The target is a Pentapetalae protein annotated as angiotensin-converting enzyme 2.

Target sequence: MGESSTSYIRMVQRLIEECIIFKMSKEECMEALSNHANIQPIITSTVWKELEKENKEFFEAYAKSREERGSELETRQGIQKLLLDSFKKDTATSDAYCDNN

Starting minibinder: QETLVELFLEFFREKARAALGKGKEGAKKALEQAYEQIISIVKFLFALKIERNPEEEEEIRKEEEETIAMIEAEYEKLLEELEEYYEEEEEEEQ

A model of the two together, with the target as the first chain:
């Protein structure tokens, strides 16, 4: 990434907006863009913070919306279990965790 | 409202323009790197779409292929324009 260009920052900003449409948190977005788009997490974090400063009302409502959906713990527990099950299949030693969450 | 494909193509064109100052070889390398990054982003976004709508996986994969084909076509176009630019630059120096 030799030079941080205006088009690169706009791309990162738009990707963050797409991640938000899919209900990702800041940390989930940082991890996803790092793993799948080869974008440094610090760049994602910086652009996220700039978006927050320019769109305070939206991000406050978004954070509230995620907290209210926090009463949907079954969905999050389901995703977490799917991820842990993937770990379990990758390793032959799966006795280290309990799946009755 | 611009589509995500139009944004990718605009980013691609800006990368091509920014690379003109790097010489022919440097510009081609920068364009290739931009192409690879855009393809990774496309695959990520469509994987996300499939994860959220698994029953539509076949249709989403078809859309992904069409998007990649559009980006590849633009990449080939930009490479051709890059070669023409450096041919014109050599002629002007004479």
């Amino acid at each position: 990434m030799g030079e941080s260009s205006t088009s690169y920052i706009r791309m990162v900003q738009r990707l963050i907006e797409e991640c938000i449409i899919f209900k990702m948190s800041k940390e989930e977005c940082m991890e996803a863009l790092s793993n799948h788009a080869n974008i440094q997490p610090i760049i994602t974090s910086t652009v996220w913070k700039e978006l927050e400063k320019e769109n305070k009302e939206f991000f406050e409502a978004y954070a509230k919306s995620r907290e209210e959906r926090g009463s949907e713990l079954e969905t999050r527990q389901g995703i977490q279990k799917l991820l842990l099950d993937s770990f379990k299949k990758d390793t032959a030693t799966s006795d280290a965790y309990c799946d009755n969450n | 409202q611009e589509t995500l494909v139009e944004l990718f193509l605009e980013f691609f064109r800006e990368k091509a323009r920014a690379a003109l100052g790097k010489g022919k070889e440097g510009a081609k390398k920068a364009l290739e790197q931009a192409y690879e990054q855009i393809i990774s982003i496309v695959k990520f976004l469509f994987a996300l779409k499939i994860e959220r709508n698994p029953e539509e996986e076949e249709e989403i994969r078809k859309e992904e292929e069409e998007t990649i084909a559009m980006i590849e076509a633009e990449y080939e176009k930009l490479l051709e324009e890059l070669e023409e630019y450096y041919e014109e630059e050599e002629e002007e120096e004479q």

All structures and binding outcomes described here are computed predictions, and none has been measured experimentally.

Trial 1 introduces Ile41→Phe in binder helix 2, and the predicted interaction is weakened relative to the starting design, which remains the reference. Ile41 rests against target Leu15 and Ala37, whereas the variant cannot be placed on the target with confidence. The aromatic ring may be too bulky for this site.

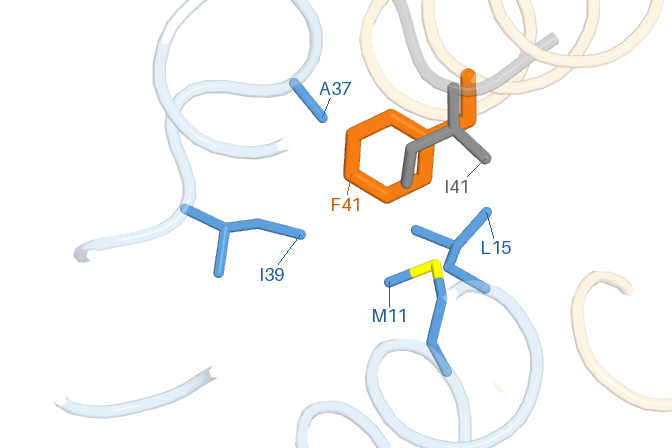
Ile41→Phe, with the old side chain in gray, the new one in orange, and target Met11, Leu15, Ala37 and Ile39 in blue. Each close-up shows one of several predicted models, with close polar atoms joined by dashes; only those that persist from model to model count as bonds in the text.

Trial 2 compares Ile41→Ala with the reference, and predicted binding is judged equivalent. Alanine only grazes target His36 and Ala37, but the binder shifts and its Leu45 meets target Glu18. This adjustment may offset the lost isoleucine packing. Ile41 is retained.

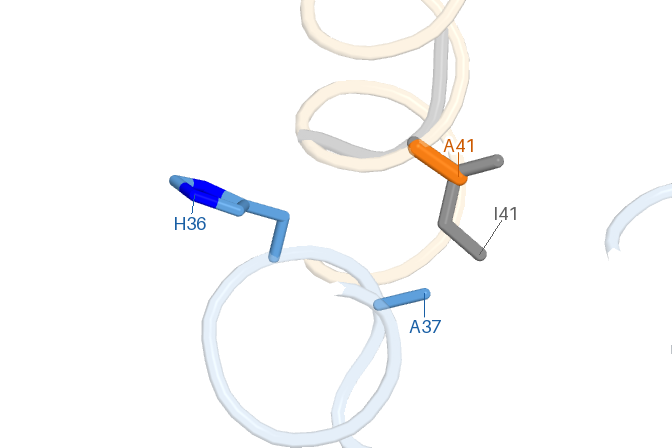
Ile41→Ala near target His36 and Ala37, with the old binder superposed on the new pose.

Checked computationally in trial 3, Phe11→Asn in binder helix 1 appears neutral. Phenylalanine lies against target Tyr8 and Met11; in a shifted pose, asparagine instead hydrogen-bonds to target Ser7, and binder Leu45 again reaches target Glu18. The new contacts seem to compensate for the missing ring, and the reference is unchanged.

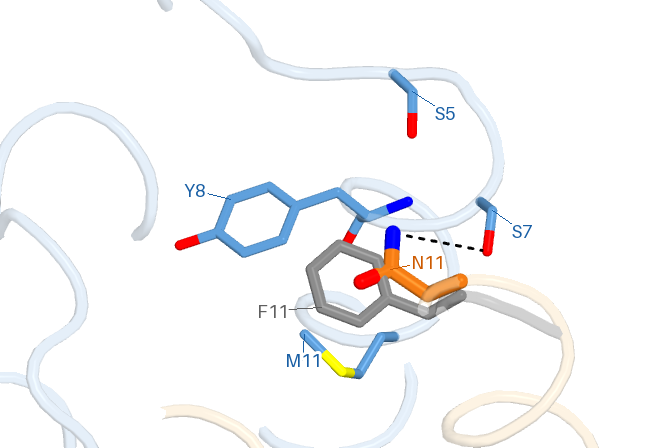
Phe11→Asn near target Ser7, Tyr8 and Met11, with the old binder superposed on the new pose.

With Phe11→Tyr/Glu14→Asp in helix 1 (trial 4), predicted binding is stronger than for the reference. Tyrosine preserves the packing against target Tyr8 and Met11. Where Glu14 simply touched target Ser7, the shorter aspartate hydrogen-bonds to it and also contacts target Ser4. The pose shifts, adding a salt bridge from binder Glu2 to target Arg10 and bringing binder Glu10 and Ile41 against target Ser7 and Met11, respectively. Neither mutation can be credited alone, and both enter the new reference.

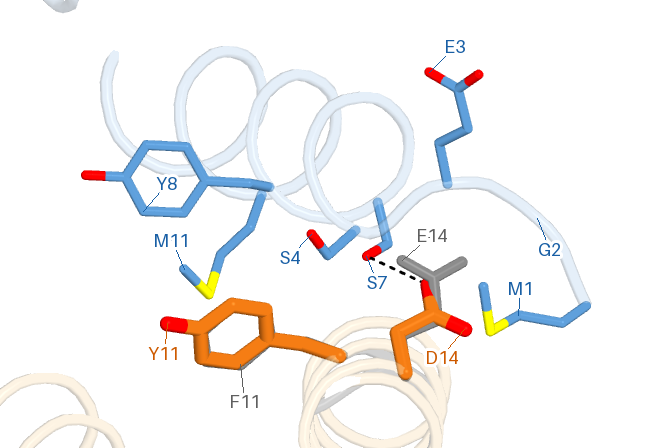
Phe11→Tyr/Glu14→Asp near target Ser4, Ser7, Tyr8 and Met11, with the old binder superposed on the new pose.

In the Leu45→Asp variant of trial 5, the modelled interaction is weakened. This helix 2 leucine contacts target Leu15 and Glu18. Aspartate gives up that packing and places a negative charge beside the glutamate, while binder Ser40 loses its hydrogen bond to the backbone of target His36. Repulsion and lost nonpolar contact probably both contribute, and Leu45 stays.

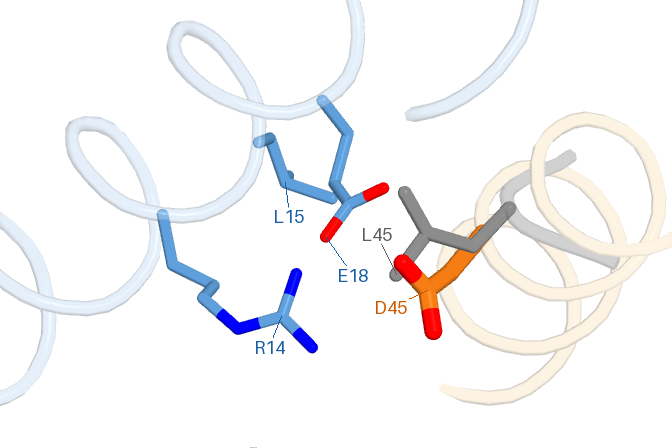
Leu45→Asp with target Arg14, Leu15 and Glu18.

Trial 6 sets Leu7→Phe/Ile41→Lys against the reference, and predicted binding is judged far worse. Leu7 in helix 1 lies along target Arg10 and Arg14, and Ile41 sits among target Met11, Leu15 and Ala37; the variant yields no reliable pose. Placing a charge in that nonpolar patch is a plausible cause, although the effect of Phe7 cannot be separated. Both mutations are discarded.

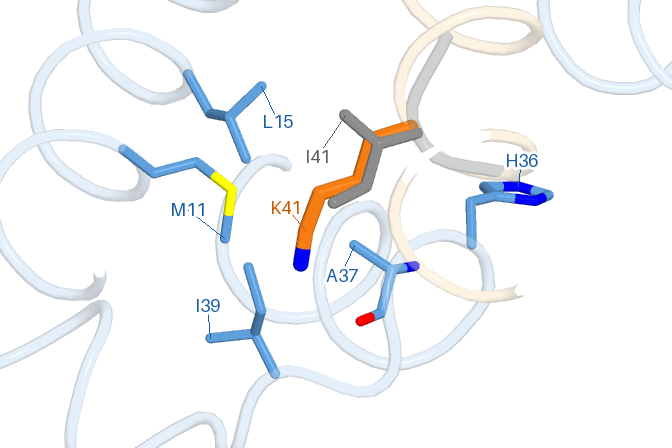
Ile41→Lys near target Met11, Leu15 and Ala37, with the variant superposed on the earlier design's pose.

Modelled in trial 7, Phe44→Gln in helix 2 appears to be a severe setback. The phenyl ring contacts target Cys19, Ala32, Leu33, His36 and Leu83, and with glutamine the binder's placement becomes uncertain. A flexible, polar amide is presumably a poor substitute on this largely hydrophobic surface. The reference stands.

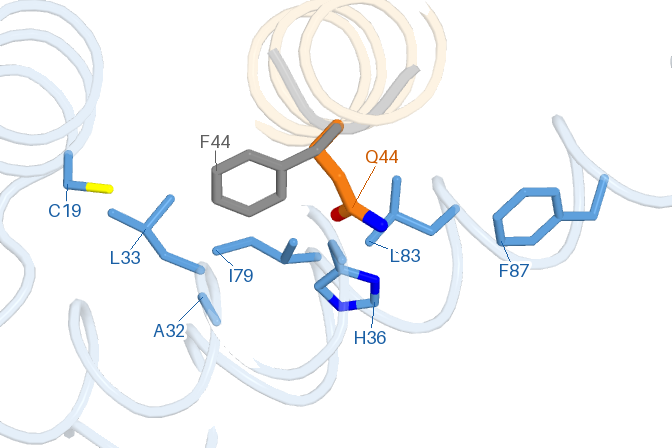
Phe44→Gln near target Cys19, Ala32, Leu33, His36 and Leu83, with the variant superposed on the earlier design's pose.

With Leu7→Met in place (trial 8), expected binding is about the same as for the reference. Methionine keeps the contact with target Arg14 and exchanges target Arg10 for Met11. As the pose shifts, binder Glu10 and Phe44 lose their packing with target Ser7 and Leu33, respectively. The site seems to accept another aliphatic chain without benefit, and Leu7 is kept.

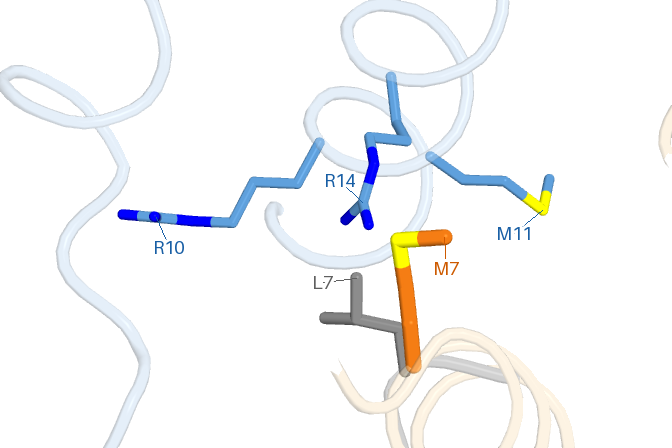
Leu7→Met near target Arg10, Met11 and Arg14, with the old binder superposed on the new pose.

In the Glu36→Asn variant of trial 9, the predicted interaction is preserved. Neither side chain at this helix 2 position makes a persistent contact with the target, which probably explains the tolerance. Binder Phe44 loses contact with target Leu33 at no evident cost. The mutation is not carried forward.

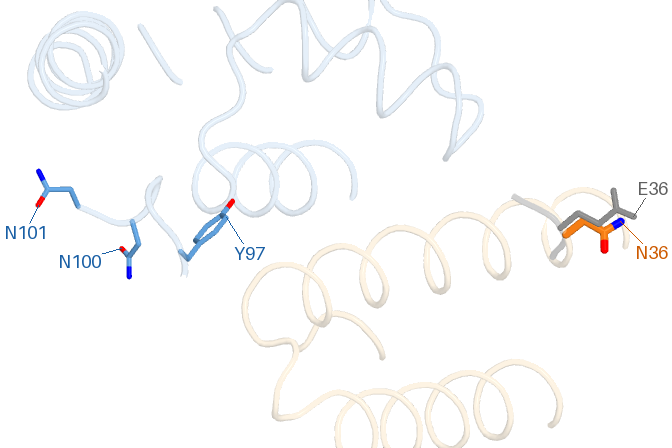
Glu36→Asn with target Tyr97, Asn100 and Asn101.

Trial 10 assesses Leu7→His against the reference, and computed binding is judged worse. Leucine packs against target Arg10 and Arg14, which histidine merely brushes. The binder shifts, losing the salt bridge from its Glu2 to target Arg10 and the contact of its Phe44 with target Cys19. A polar ring may suit the aliphatic stems of the arginines less well than leucine or methionine does. Leu7 remains.

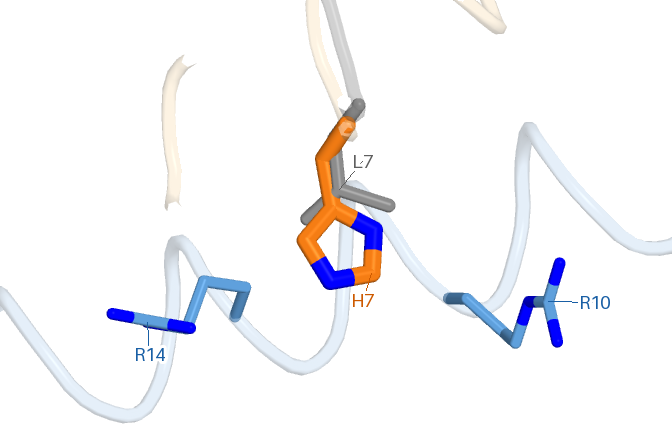
Leu7→His near target Arg10 and Arg14, with the old binder superposed on the new pose.

Evaluated computationally in trial 11, Phe44→Trp appears to improve binding. In a shifted pose, the indole retains contact with target Cys19, Ala32, Leu33 and His36, though not Leu83, and binder Glu51 leaves target Phe22. No new partner accounts for the gain, but the larger ring may cover the same patch more fully. This variant becomes the reference.

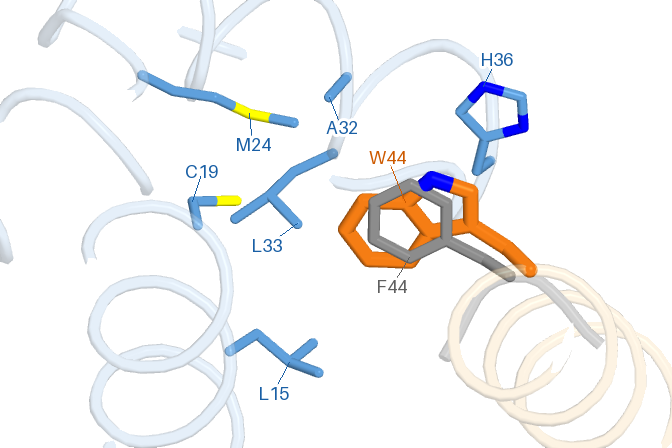
Phe44→Trp near target Cys19, Ala32, Leu33 and His36, with the old binder superposed on the new pose.

With Ile41→Leu in place (trial 12), predicted binding is much weaker than for the reference. Both isomers contact target Leu15 and Ala37, but binder Trp44 no longer reaches target Cys19. Moving the side-chain branch may disturb the neighbouring packing, although so small a change in contacts hardly explains the size of the loss. The reference keeps isoleucine.

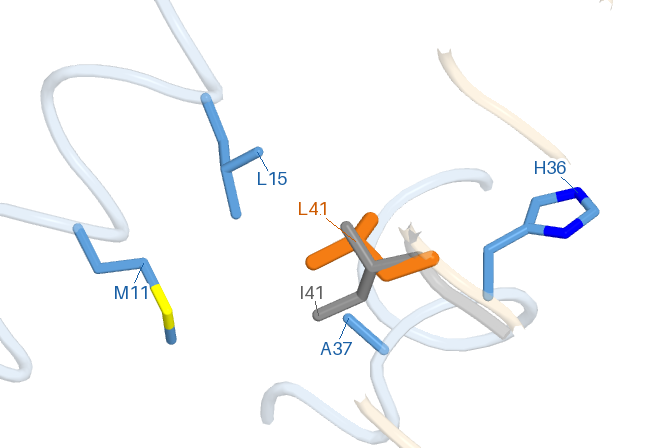
Ile41→Leu with target Met11, Leu15, His36 and Ala37.

In the Glu2→Lys variant of trial 13, the modelled interaction is strengthened. This residue, in the binder's N-terminal loop, keeps its backbone hydrogen bond to target Arg14, but its salt bridge with target Arg10 gives way to a close approach of positive charges. That exchange would ordinarily be unfavourable, so the contacts do not explain the result. Lys2 joins the reference.

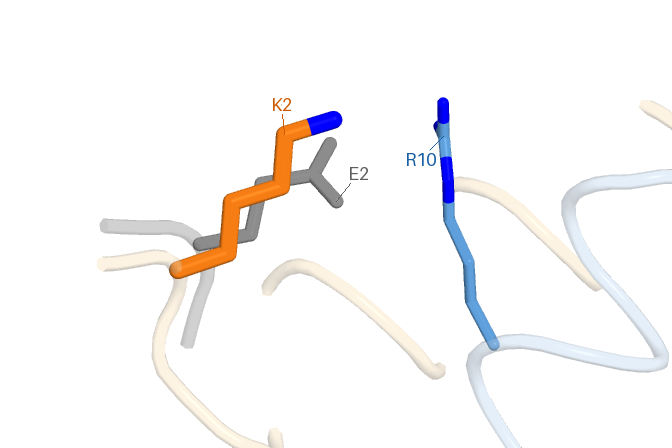
Glu2→Lys with target Arg10.

Trial 14 compares Glu58→Ala with the reference, and predicted binding is judged equivalent. The position lies in binder helix 3 and has no stable contact with the target before or after mutation, so its carboxylate appears dispensable. The reference is left as it is.

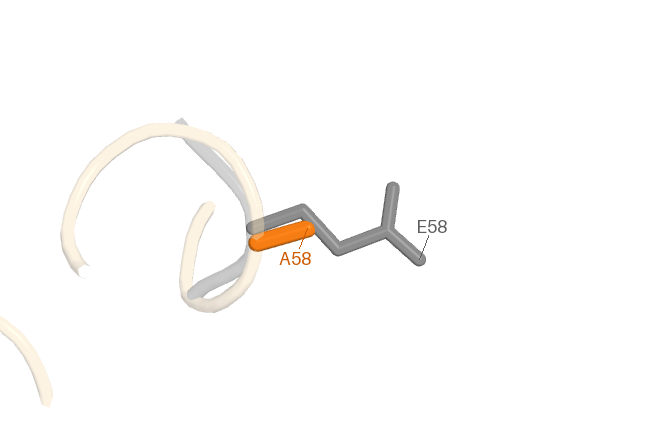
Glu58→Ala, with the old binder superposed on the new pose and no target residue close enough to draw.

Modelled in trial 15, Leu4→Trp/Tyr11→Val in helix 1 appears to impair binding greatly. Trp4 contacts target Arg14 as leucine did, while Val11 keeps target Met11 but trades Tyr8 for Ser7. Binder Lys2 moves away from target Arg10 and loses its backbone hydrogen bond to target Arg14. New packing of binder Leu7, Leu45 and Glu51 against target Met11, Leu15 and Phe22, respectively, does not compensate. Bulk near the N terminus, valine's poor fit in a helix, or both could be responsible, and neither mutation is kept.

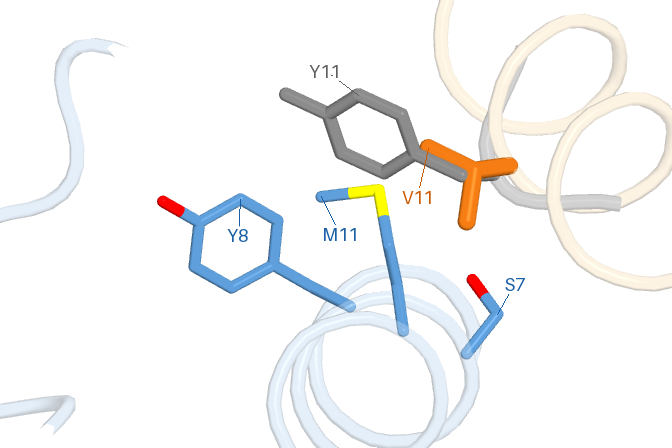
Tyr11→Val with target Ser7, Tyr8 and Met11.

With Ile41→Thr in place (trial 16), expected binding is weaker than for the reference. Threonine branches as isoleucine does and still contacts target Leu15 and Ala37, and binder Leu45 also gains contact with target Leu15. Because alanine is tolerated in the starting design, the penalty more likely reflects a hydroxyl in nonpolar surroundings than reduced size. Ile41 is again retained.

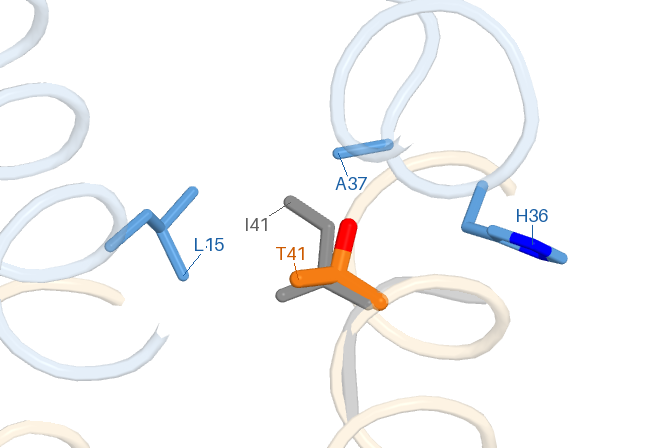
Ile41→Thr near target Leu15, His36 and Ala37, with the old binder superposed on the new pose.

In the Lys49→Ala/Glu93→Asn variant of trial 17, the predicted interaction is greatly weakened. Position 49 in helix 2 only skims target Phe22 with either side chain, and position 93 in helix 3 makes no lasting target contact in either form. Elsewhere, binder Leu4 gains packing against target Glu18. These contacts leave the loss unexplained, and it cannot be assigned to either mutation. Both are dropped.

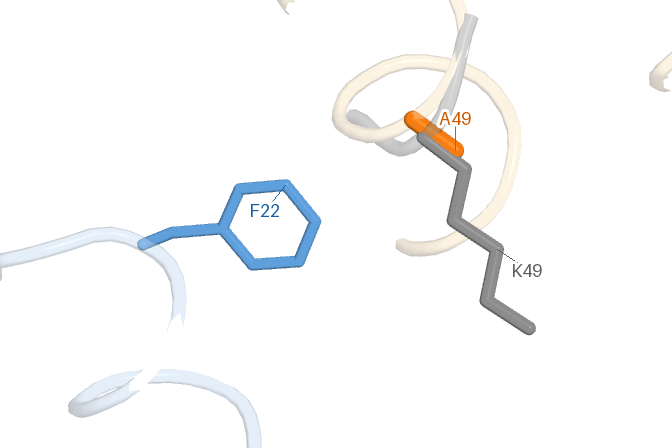
Lys49→Ala with target Phe22.

Trial 18 assesses Phe8→Leu in helix 1 against the reference, and computed binding is judged better. Phenylalanine contacts target Met11 and Leu15, whereas leucine retains only Met11. The smaller side chain may sit more easily in the interface, though the contacts alone show no reason for the gain. The mutation is carried forward.

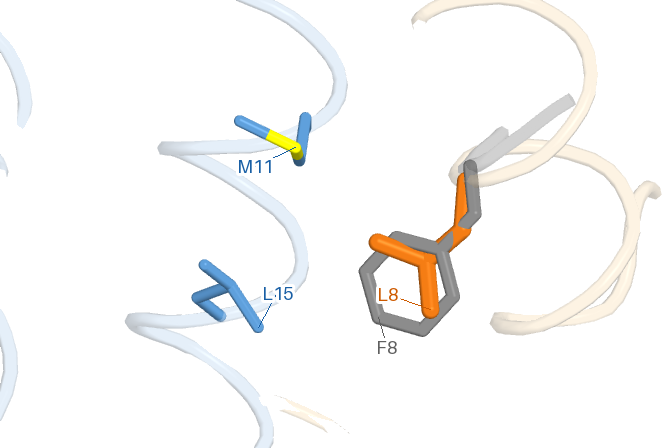
Phe8→Leu with target Met11 and Leu15.

The best design overall carries Glu2→Lys/Phe8→Leu/Phe11→Tyr/Glu14→Asp/Phe44→Trp. It is predicted to bind far better than the starting design, and its interface is modelled with confidence.

Final sequence: QKTLVELLLEYFRDKARAALGKGKEGAKKALEQAYEQIISIVKWLFALKIERNPEEEEEIRKEEEETIAMIEAEYEKLLEELEEYYEEEEEEEQ

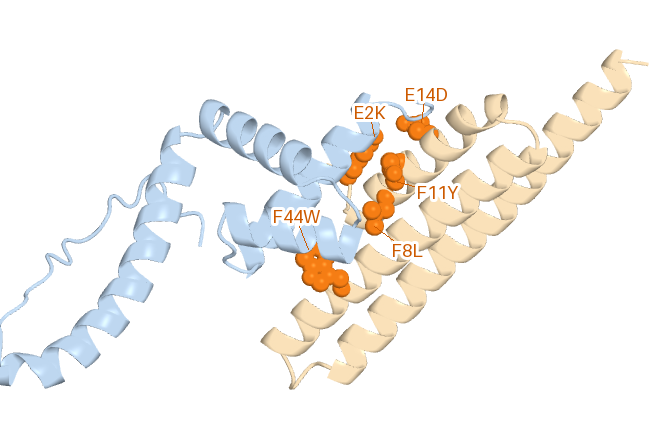
The whole final complex, with the target in pale blue, the binder in pale orange and the side chains that differ from the start as orange spheres.

Taken together, the predictions favour a binder that engages this target through helices 1 and 2, combining nonpolar packing with flanking polar contacts. On helix 1, leucines at positions 4, 7 and 8 cover target Arg10, Met11 and Arg14, with methionine also tolerated at 7 and leucine preferred to phenylalanine at 8. Binder Tyr11, against target Tyr8 and Met11, is favoured jointly with Asp14, which hydrogen-bonds to target Ser7, although the starting design tolerates asparagine at 11. Binder Glu10 forms a salt bridge with target Arg10. In the preceding loop, position 2 makes a backbone hydrogen bond to target Arg14, and lysine is preferred to glutamate there for reasons that remain unclear.

On helix 2, the predictions favour a large aromatic residue at position 44, tryptophan above phenylalanine, against target Cys19, Ala32, Leu33 and His36. Position 41 calls for a compact nonpolar side chain beside target Leu15 and Ala37; of the replacements tried, only alanine matches isoleucine. Binder Leu45 lies against target Glu18, binder Leu48 and Arg52 cover target Phe22, and binder Gln37 and Ser40 hydrogen-bond to the target backbone at Ala37 and His36, respectively.

The predictions argue against histidine at binder position 7, phenylalanine, leucine or threonine at 41, glutamine at 44 and aspartate at 45. They also disfavour Leu7→Phe/Ile41→Lys, Leu4→Trp/Tyr11→Val and Lys49→Ala/Glu93→Asn, each of which is assessed only as a pair.